# Fitting a helical minibinder to a cyclophilin-like domain

A surface that mixes aromatic rings with polar loops poses a chemical problem: a binder must cover the nonpolar patches without burying polar groups that then lack partners. This site on a cyclophilin TM1367-like domain-containing protein, from unclassified Alphaproteobacteria, offered that mixture. Its strands carried W40, Y45, Y47 and W70, while its loops supplied Q60, R92 and the stretch from P84 to N88. All structures and binding effects described here were predicted by computer, and none was measured in a laboratory.

Target sequence: MSEKALIKTGHYNIEIDFLDTHTAKVIYSMLPIIGKVNFWGNEVYFYTDLKIKIEKEARQIVEKGEIAYWPQGDAIAIGYGPTPISINQEIRLASDCNIWATTEFDLELLNSLKEQQEIIITNEKNL

Starting binder, 88 residues: MSERRRRLLEELREELIEERDETEDPYDAISVFLAEYPEGDFEPHELLEIVGEVMMEYRERVGNPESLSKEERFENMIETIEEMIEEQ

A model of the two together, with the target as the first chain:
Amino acid sequence: MSEKALIKTGHYNIEIDFLDTHTAKVIYSMLPIIGKVNFWGNEVYFYTDLKIKIEKEARQIVEKGEIAYWPQGDAIAIGYGPTPISINQEIRLASDCNIWATTEFDLELLNSLKEQQEIIITNEKNL
Amino acid sequence: MSERRRRLLEELREELIEERDETEDPYDAISVFLAEYPEGDFEPHELLEIVGEVMMEYRERVGNPESLSKEERFENMIETIEEMIEEQ
């Protein structure tokens, strides 16, 4: 799939590109998705009503720019630096997550968000 | 300290004890704990919060854990948790 969407939060409009995975297809079909920001070290995550099983290609250690789904918590997870369980500078999520999208946005800017900031994934452009 | 927090700390301590012969680093043992606790008595946010607190206390206790042996890493993390359990 070659679909795109936006993550809108604070002053940011973050363009994401969907990967060709089952998780990506499910998430795209469920847009818009609205949640509230939580932090876990250098990771933003938010809970959803999604129920997606872990995929064979799931990873716990991710690269900056990868957008994940955490099956254990039914949450979208965006790691952009070390978390409480990271060794050195790795981006280590709580457990294996399905990677479903990528972005070239500078995700370290997410450190400027606040706990409980609204965050929305949508395929709609501005009106 | 709430009873739930104390129980969660005790379960984490026991996981570290069980995993010390099976894993290379207590960080990996914590990863096993998080992965194997999908629908237990605790909510996901409780797990993330307690792990974050334990890791903060552990790093404060040891400074740079990479300068420690595997045995020292496990011992210090287990002792960190035990001290957190005793703090009331």

The binder faced the site mainly with helices 2 and 3. Each round made a substitution in the working design, the best so far, and compared the result with it.

## Round 1: V51L

V51L was predicted to be severely damaging. The binder's valine, on helix 3, had only grazed the target's W40 and I85, and with leucine there the complex could not be modelled with confidence. No new contacts could therefore be interpreted, although the longer side chain may have lacked room. Valine stayed.

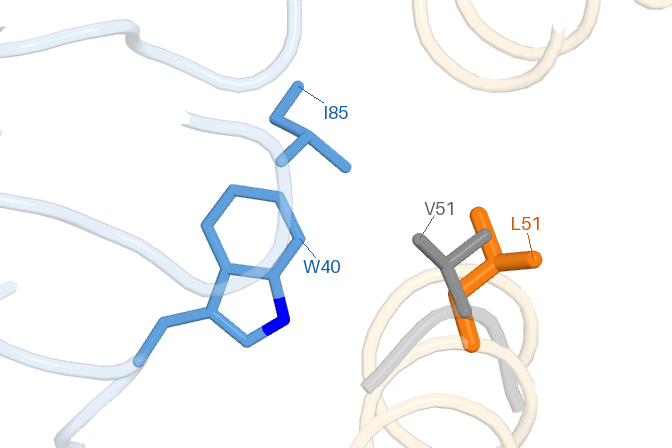
V51L near target W40 and I85, with the old side chain gray, the new one orange and the target's residues blue. In every panel, a dashed line is a polar contact in that particular model; only those that persist from model to model count as bonds in the text.

## Round 2: E66P

E66P ranked about level with the working design. The glutamate, in a binder loop, had hydrogen-bonded to the target's N88, whereas proline made no lasting contact. That bond apparently contributed little, as is common where water competes for polar groups. With nothing gained, glutamate remained.

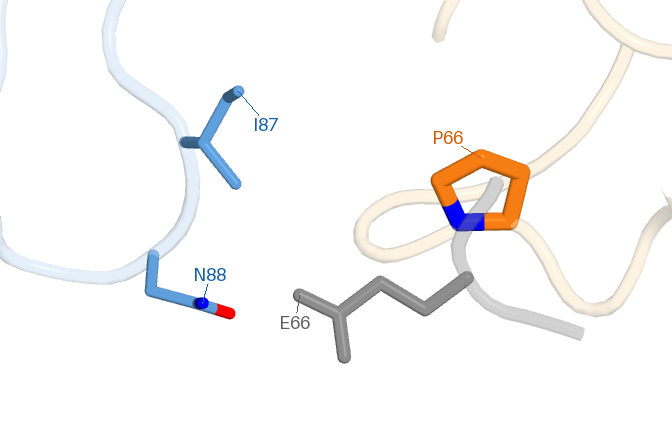
E66P with target I87 and N88.

## Round 3: L34N

L34N was predicted to be tolerated, with essentially no change in rank. On binder helix 2, leucine had rested against the target's A94 and used its backbone to hydrogen-bond to Q72. Asparagine lost that bond, but still touched A94 and bonded to its backbone. One polar link may have compensated for the other, and leucine was retained.

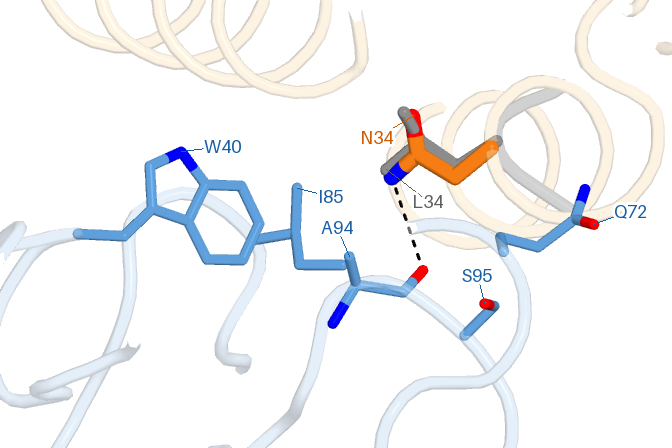
L34N among target W40, Q72, I85, A94 and S95.

## Round 4: G52Q

G52Q ranked higher and became part of the working design. Glycine, on binder helix 3, had scarcely reached the target's W40 and P84, while glutamine lay against P84. Its methylene groups probably supplied a nonpolar surface for the proline ring. Replacing glycine also tends to stabilize a helix, which may have helped.

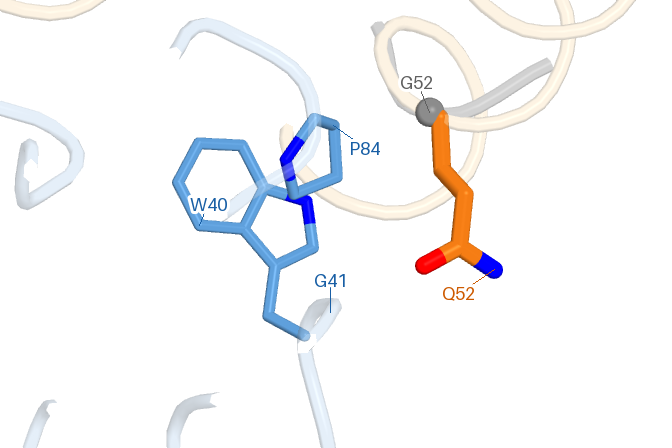
G52Q beside target W40, G41 and P84.

## Round 5: P44T

The ranking hardly moved with P44T. The binder's proline on helix 3 had touched the target's W70 and G73, and threonine kept only the W70 contact. This suggested that another compact side chain could cover the tryptophan and that touching G73 mattered little. Proline was kept.

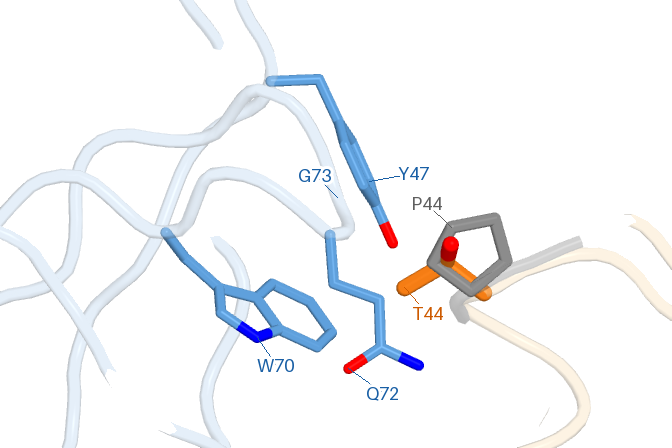
P44T with target Y47, W70, Q72 and G73.

## Round 6: Q52Y

Q52Y was predicted to be tolerated but no better, so glutamine stayed. Tyrosine leaned on the target's P84 just as glutamine had. Aromatic rings often pair well with proline, yet this one brought no advantage. Together with round 4, this suggested that binder position 52 benefited from reaching P84, and that quite different side chains could do so.

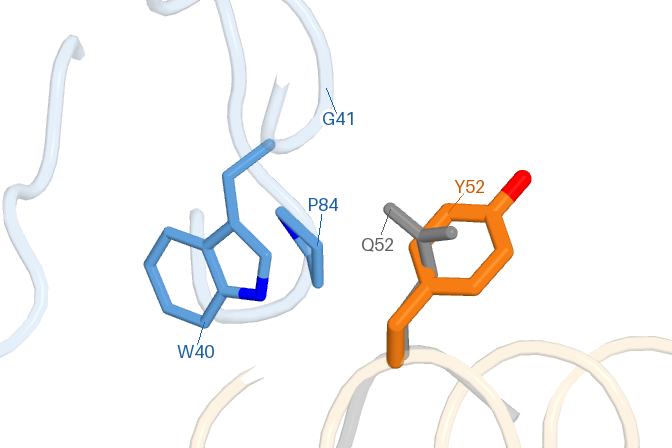
Q52Y beside target W40, G41 and P84.

## Round 7: M55F

M55F ranked lower and was discarded. Both methionine and phenylalanine met the target's P84 from binder helix 3. Elsewhere, the binder's Q52 gained contact with target W40, while the backbone of binder H45 lost a hydrogen bond to target Y47. The rigid ring may have shifted the helix, which would account for changes so far along it.

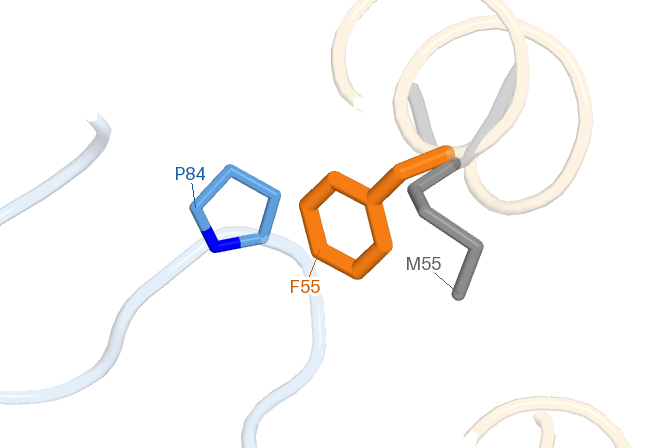
M55F against target P84.

## Round 8: D28S

D28S was predicted to be tolerated, ranking alongside the working design. Aspartate on binder helix 2 had formed a salt bridge with the target's R92. Serine held no persistent contact, and the binder's S31 also lost its hydrogen bond to R92. These links may have barely repaid the cost of stripping water from charged groups. Aspartate remained.

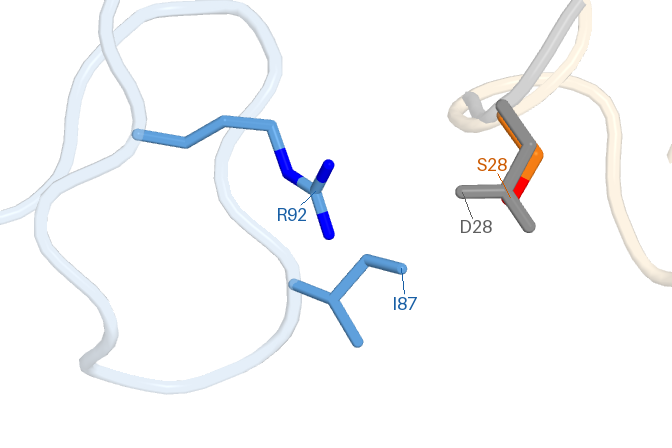
D28S near target I87 and R92.

## Round 9: M55A

M55A was predicted to be strongly advantageous and was carried forward. Despite having only a methyl group, alanine still touched the target's P84, and the binder's loop residue D25 now settled against target I87. Removing methionine may have let the binder sit more comfortably against this target loop, and alanine also favors helices. The contacts alone did not explain so large a gain.

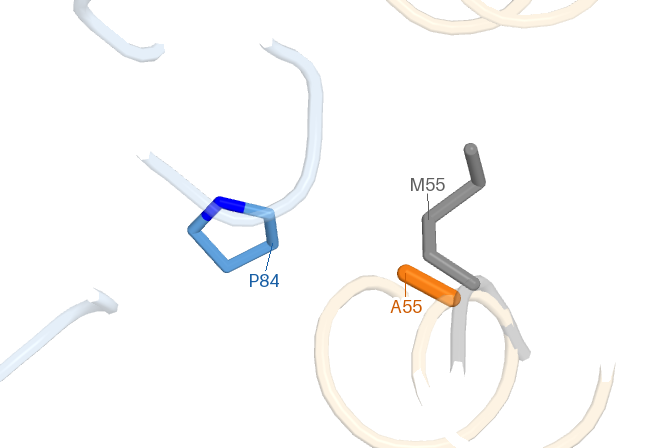
M55A against target P84.

## Round 10: D25P

D25P ranked far lower, and aspartate stayed. In this binder loop, both residues lay against the target's I87, so the contacts did not account for the drop. Proline restricts backbone angles and lacks an amide hydrogen, and it may have disturbed the approach to helix 2.

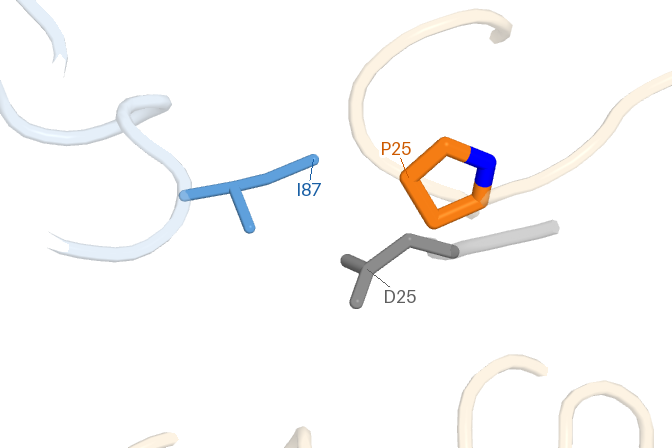
D25P next to target I87.

## Round 11: A35L

A35L was predicted to be highly damaging. Alanine on binder helix 2 had only brushed the target's Q72 and S95, whereas leucine pressed against S95. The added contact put a bulky hydrocarbon beside a polar residue, where it may have caused crowding or displaced water without replacing its hydrogen bonds. Alanine was retained.

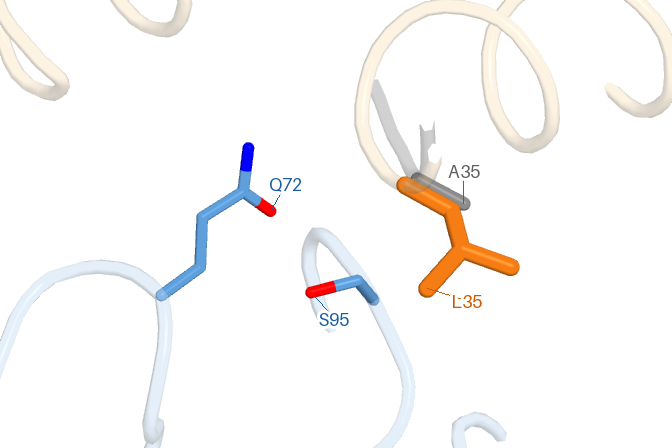
A35L near target Q72 and S95.

## Round 12: S31E

S31E ranked much lower and was dropped. Serine on binder helix 2 had hydrogen-bonded to the target's Q60 and R92. Glutamate formed a salt bridge with R92 and touched Q60 without bonding to it.

The effects spread. Binder H45 gained contact with target Y47, and binder Q52 bonded to the backbone of target G41. Meanwhile, binder D25 lost target I87, and binder Y27 lost both S86 and I87. The longer side chain probably levered this end of helix 2 away from the target loop, at a cost the salt bridge could not offset.

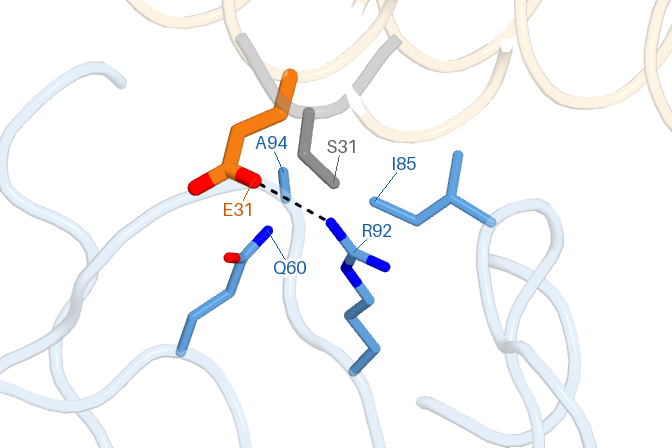
S31E among target Q60, I85, R92 and A94.

## Round 13: L34Y

L34Y was predicted to be very damaging, so leucine stayed. Tyrosine kept the contact with the target's A94 and reached W40, but the bond from the binder's backbone to Q72 disappeared. Asparagine had lost that same bond without penalty, though it made a replacement. Tyrosine made none, and its ring may have been too large for a space that accepted the similarly sized leucine and asparagine.

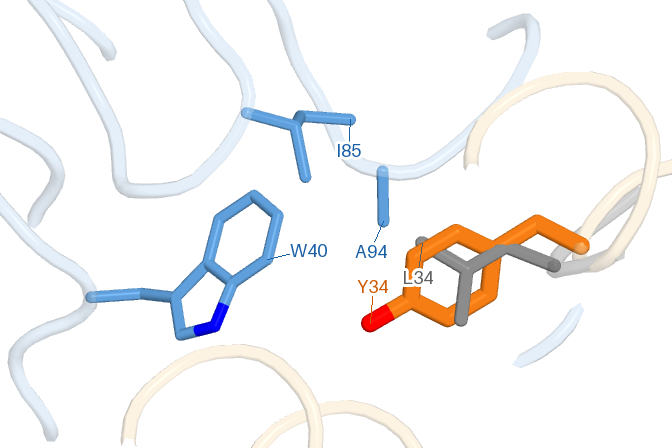
L34Y with target W40, I85 and A94.

## Round 14: H45L

H45L ranked lower and was not kept. The histidine on binder helix 3 had only skimmed the target's Y47, and leucine made similarly faint contact with target Y45 and Y47. Such marginal contacts offered no clear explanation, though leucine may have added nonpolar surface that remained exposed.

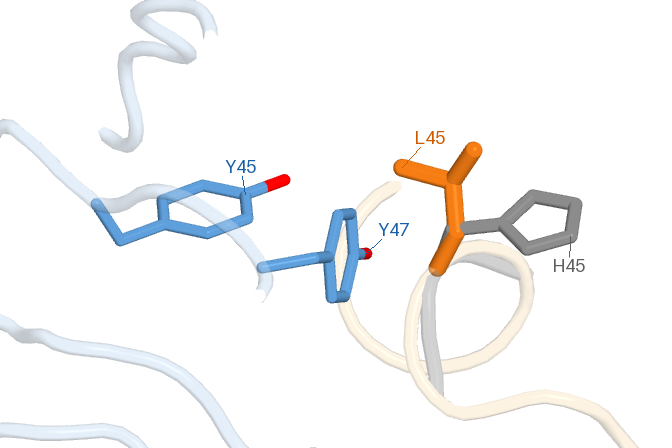
Binder substitution H45L near target Y45 and Y47.

## Round 15: Y27R

Y27R was predicted to be advantageous and joined the working design. Tyrosine on binder helix 2 had lain along the target's I85, S86 and I87. Arginine still covered both isoleucines, but also hydrogen-bonded to the backbone of S86, while its own backbone bonded to target R92. Binder Q52 gained a bond to the backbone of target G41 as well. Arginine probably suited this loop because it combines a hydrocarbon stem with a hydrogen-bond-donating tip.

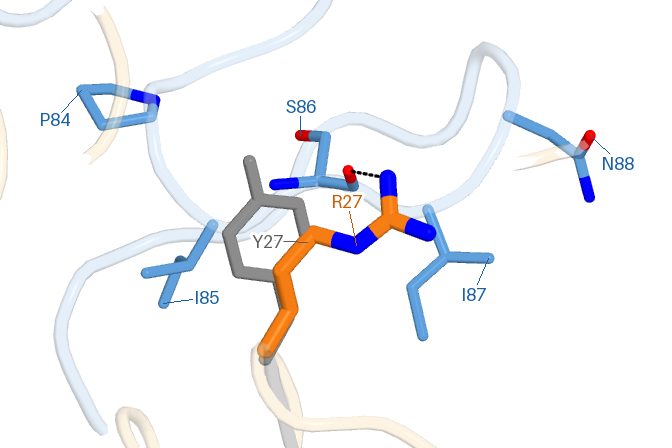
Y27R along target P84, I85, S86, I87 and N88.

## Round 16: A55L

A55L was predicted to be tolerated, leaving the rank about unchanged and alanine in place. Leucine likewise touched the target's P84. The backbone of binder H45 bonded to target Y47, and binder R59 bonded to the backbone of target P84, while binder R27 lost its backbone bond to target R92.

Leucine is about as large as methionine, so size alone could not explain the gain in round 9. Shape or flexibility may have mattered, although leucine was tested with R27 already present.

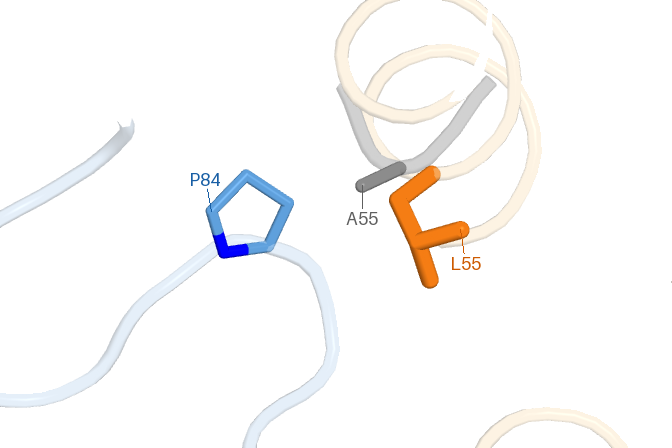
A55L against target P84.

## Round 17: L48K

L48K ranked about the same as the working design and was not adopted. Leucine on binder helix 3 had nestled among the target's W40, Y45 and W70, with its backbone hydrogen-bonded to W40. Lysine preserved all of this, touched A94 and added a salt bridge with target E43. Its methylene chain apparently stood in for leucine, while the charge pair may only have balanced the cost of partly burying a charge.

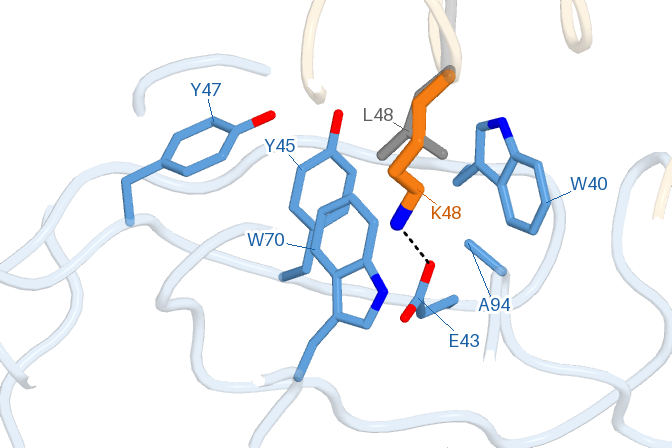
L48K among target W40, E43, Y45, Y47, W70 and A94.

## The final design

The best design, Y27R/G52Q/M55A, ranked far higher than the starting binder, and its interface was predicted with confidence.

Final sequence: MSERRRRLLEELREELIEERDETEDPRDAISVFLAEYPEGDFEPHELLEIVQEVAMEYRERVGNPESLSKEERFENMIETIEEMIEEQ

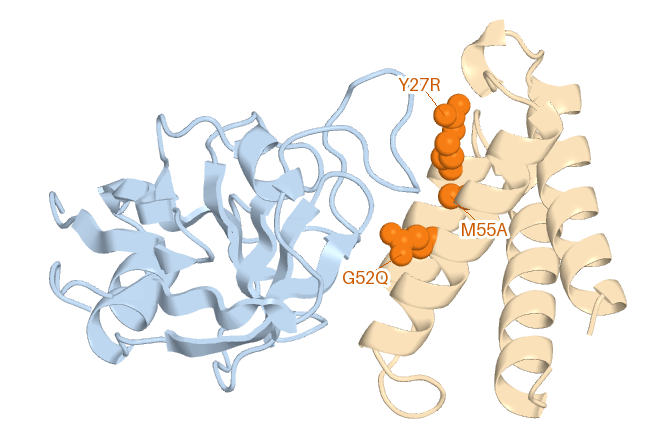
The whole final complex, with the target pale blue, the binder pale orange and the side chains that differ from the start as orange spheres.

## What this target wants from a binder

The predictions favored covering the target's aromatic cluster while fitting closely along its P84 to N88 loop. In the final model, binder L48 met target W40, Y45 and W70, with L34, V51 and Q52 also touching W40 and P44 touching W70. An aliphatic stretch at binder position 48, from leucine or lysine, suited the cluster, as did compact proline or threonine at 44.

Along the loop, the favored binder residues were arginine at 27, to cover target I85 and I87 and bond to the S86 backbone; glutamine or tyrosine at 52, to reach target P84; and alanine or leucine at 55, also against P84. Binder D25, I30 and R59 added contacts with this loop. The predictions also preferred small residues at binder positions 31 and 35, with serine at 31 bonding to target Q60 and R92, and medium-sized leucine or asparagine at 34.

They disfavored larger side chains at binder positions 31, 34, 35 and 51, phenylalanine or methionine at 55, proline at 25 and leucine at 45. The polar links of binder D28 and E66 each appeared dispensable, and neither new salt bridge raised the rank. Overall, the predictions favored side chains that fitted the available space over those that simply added bulk or charge.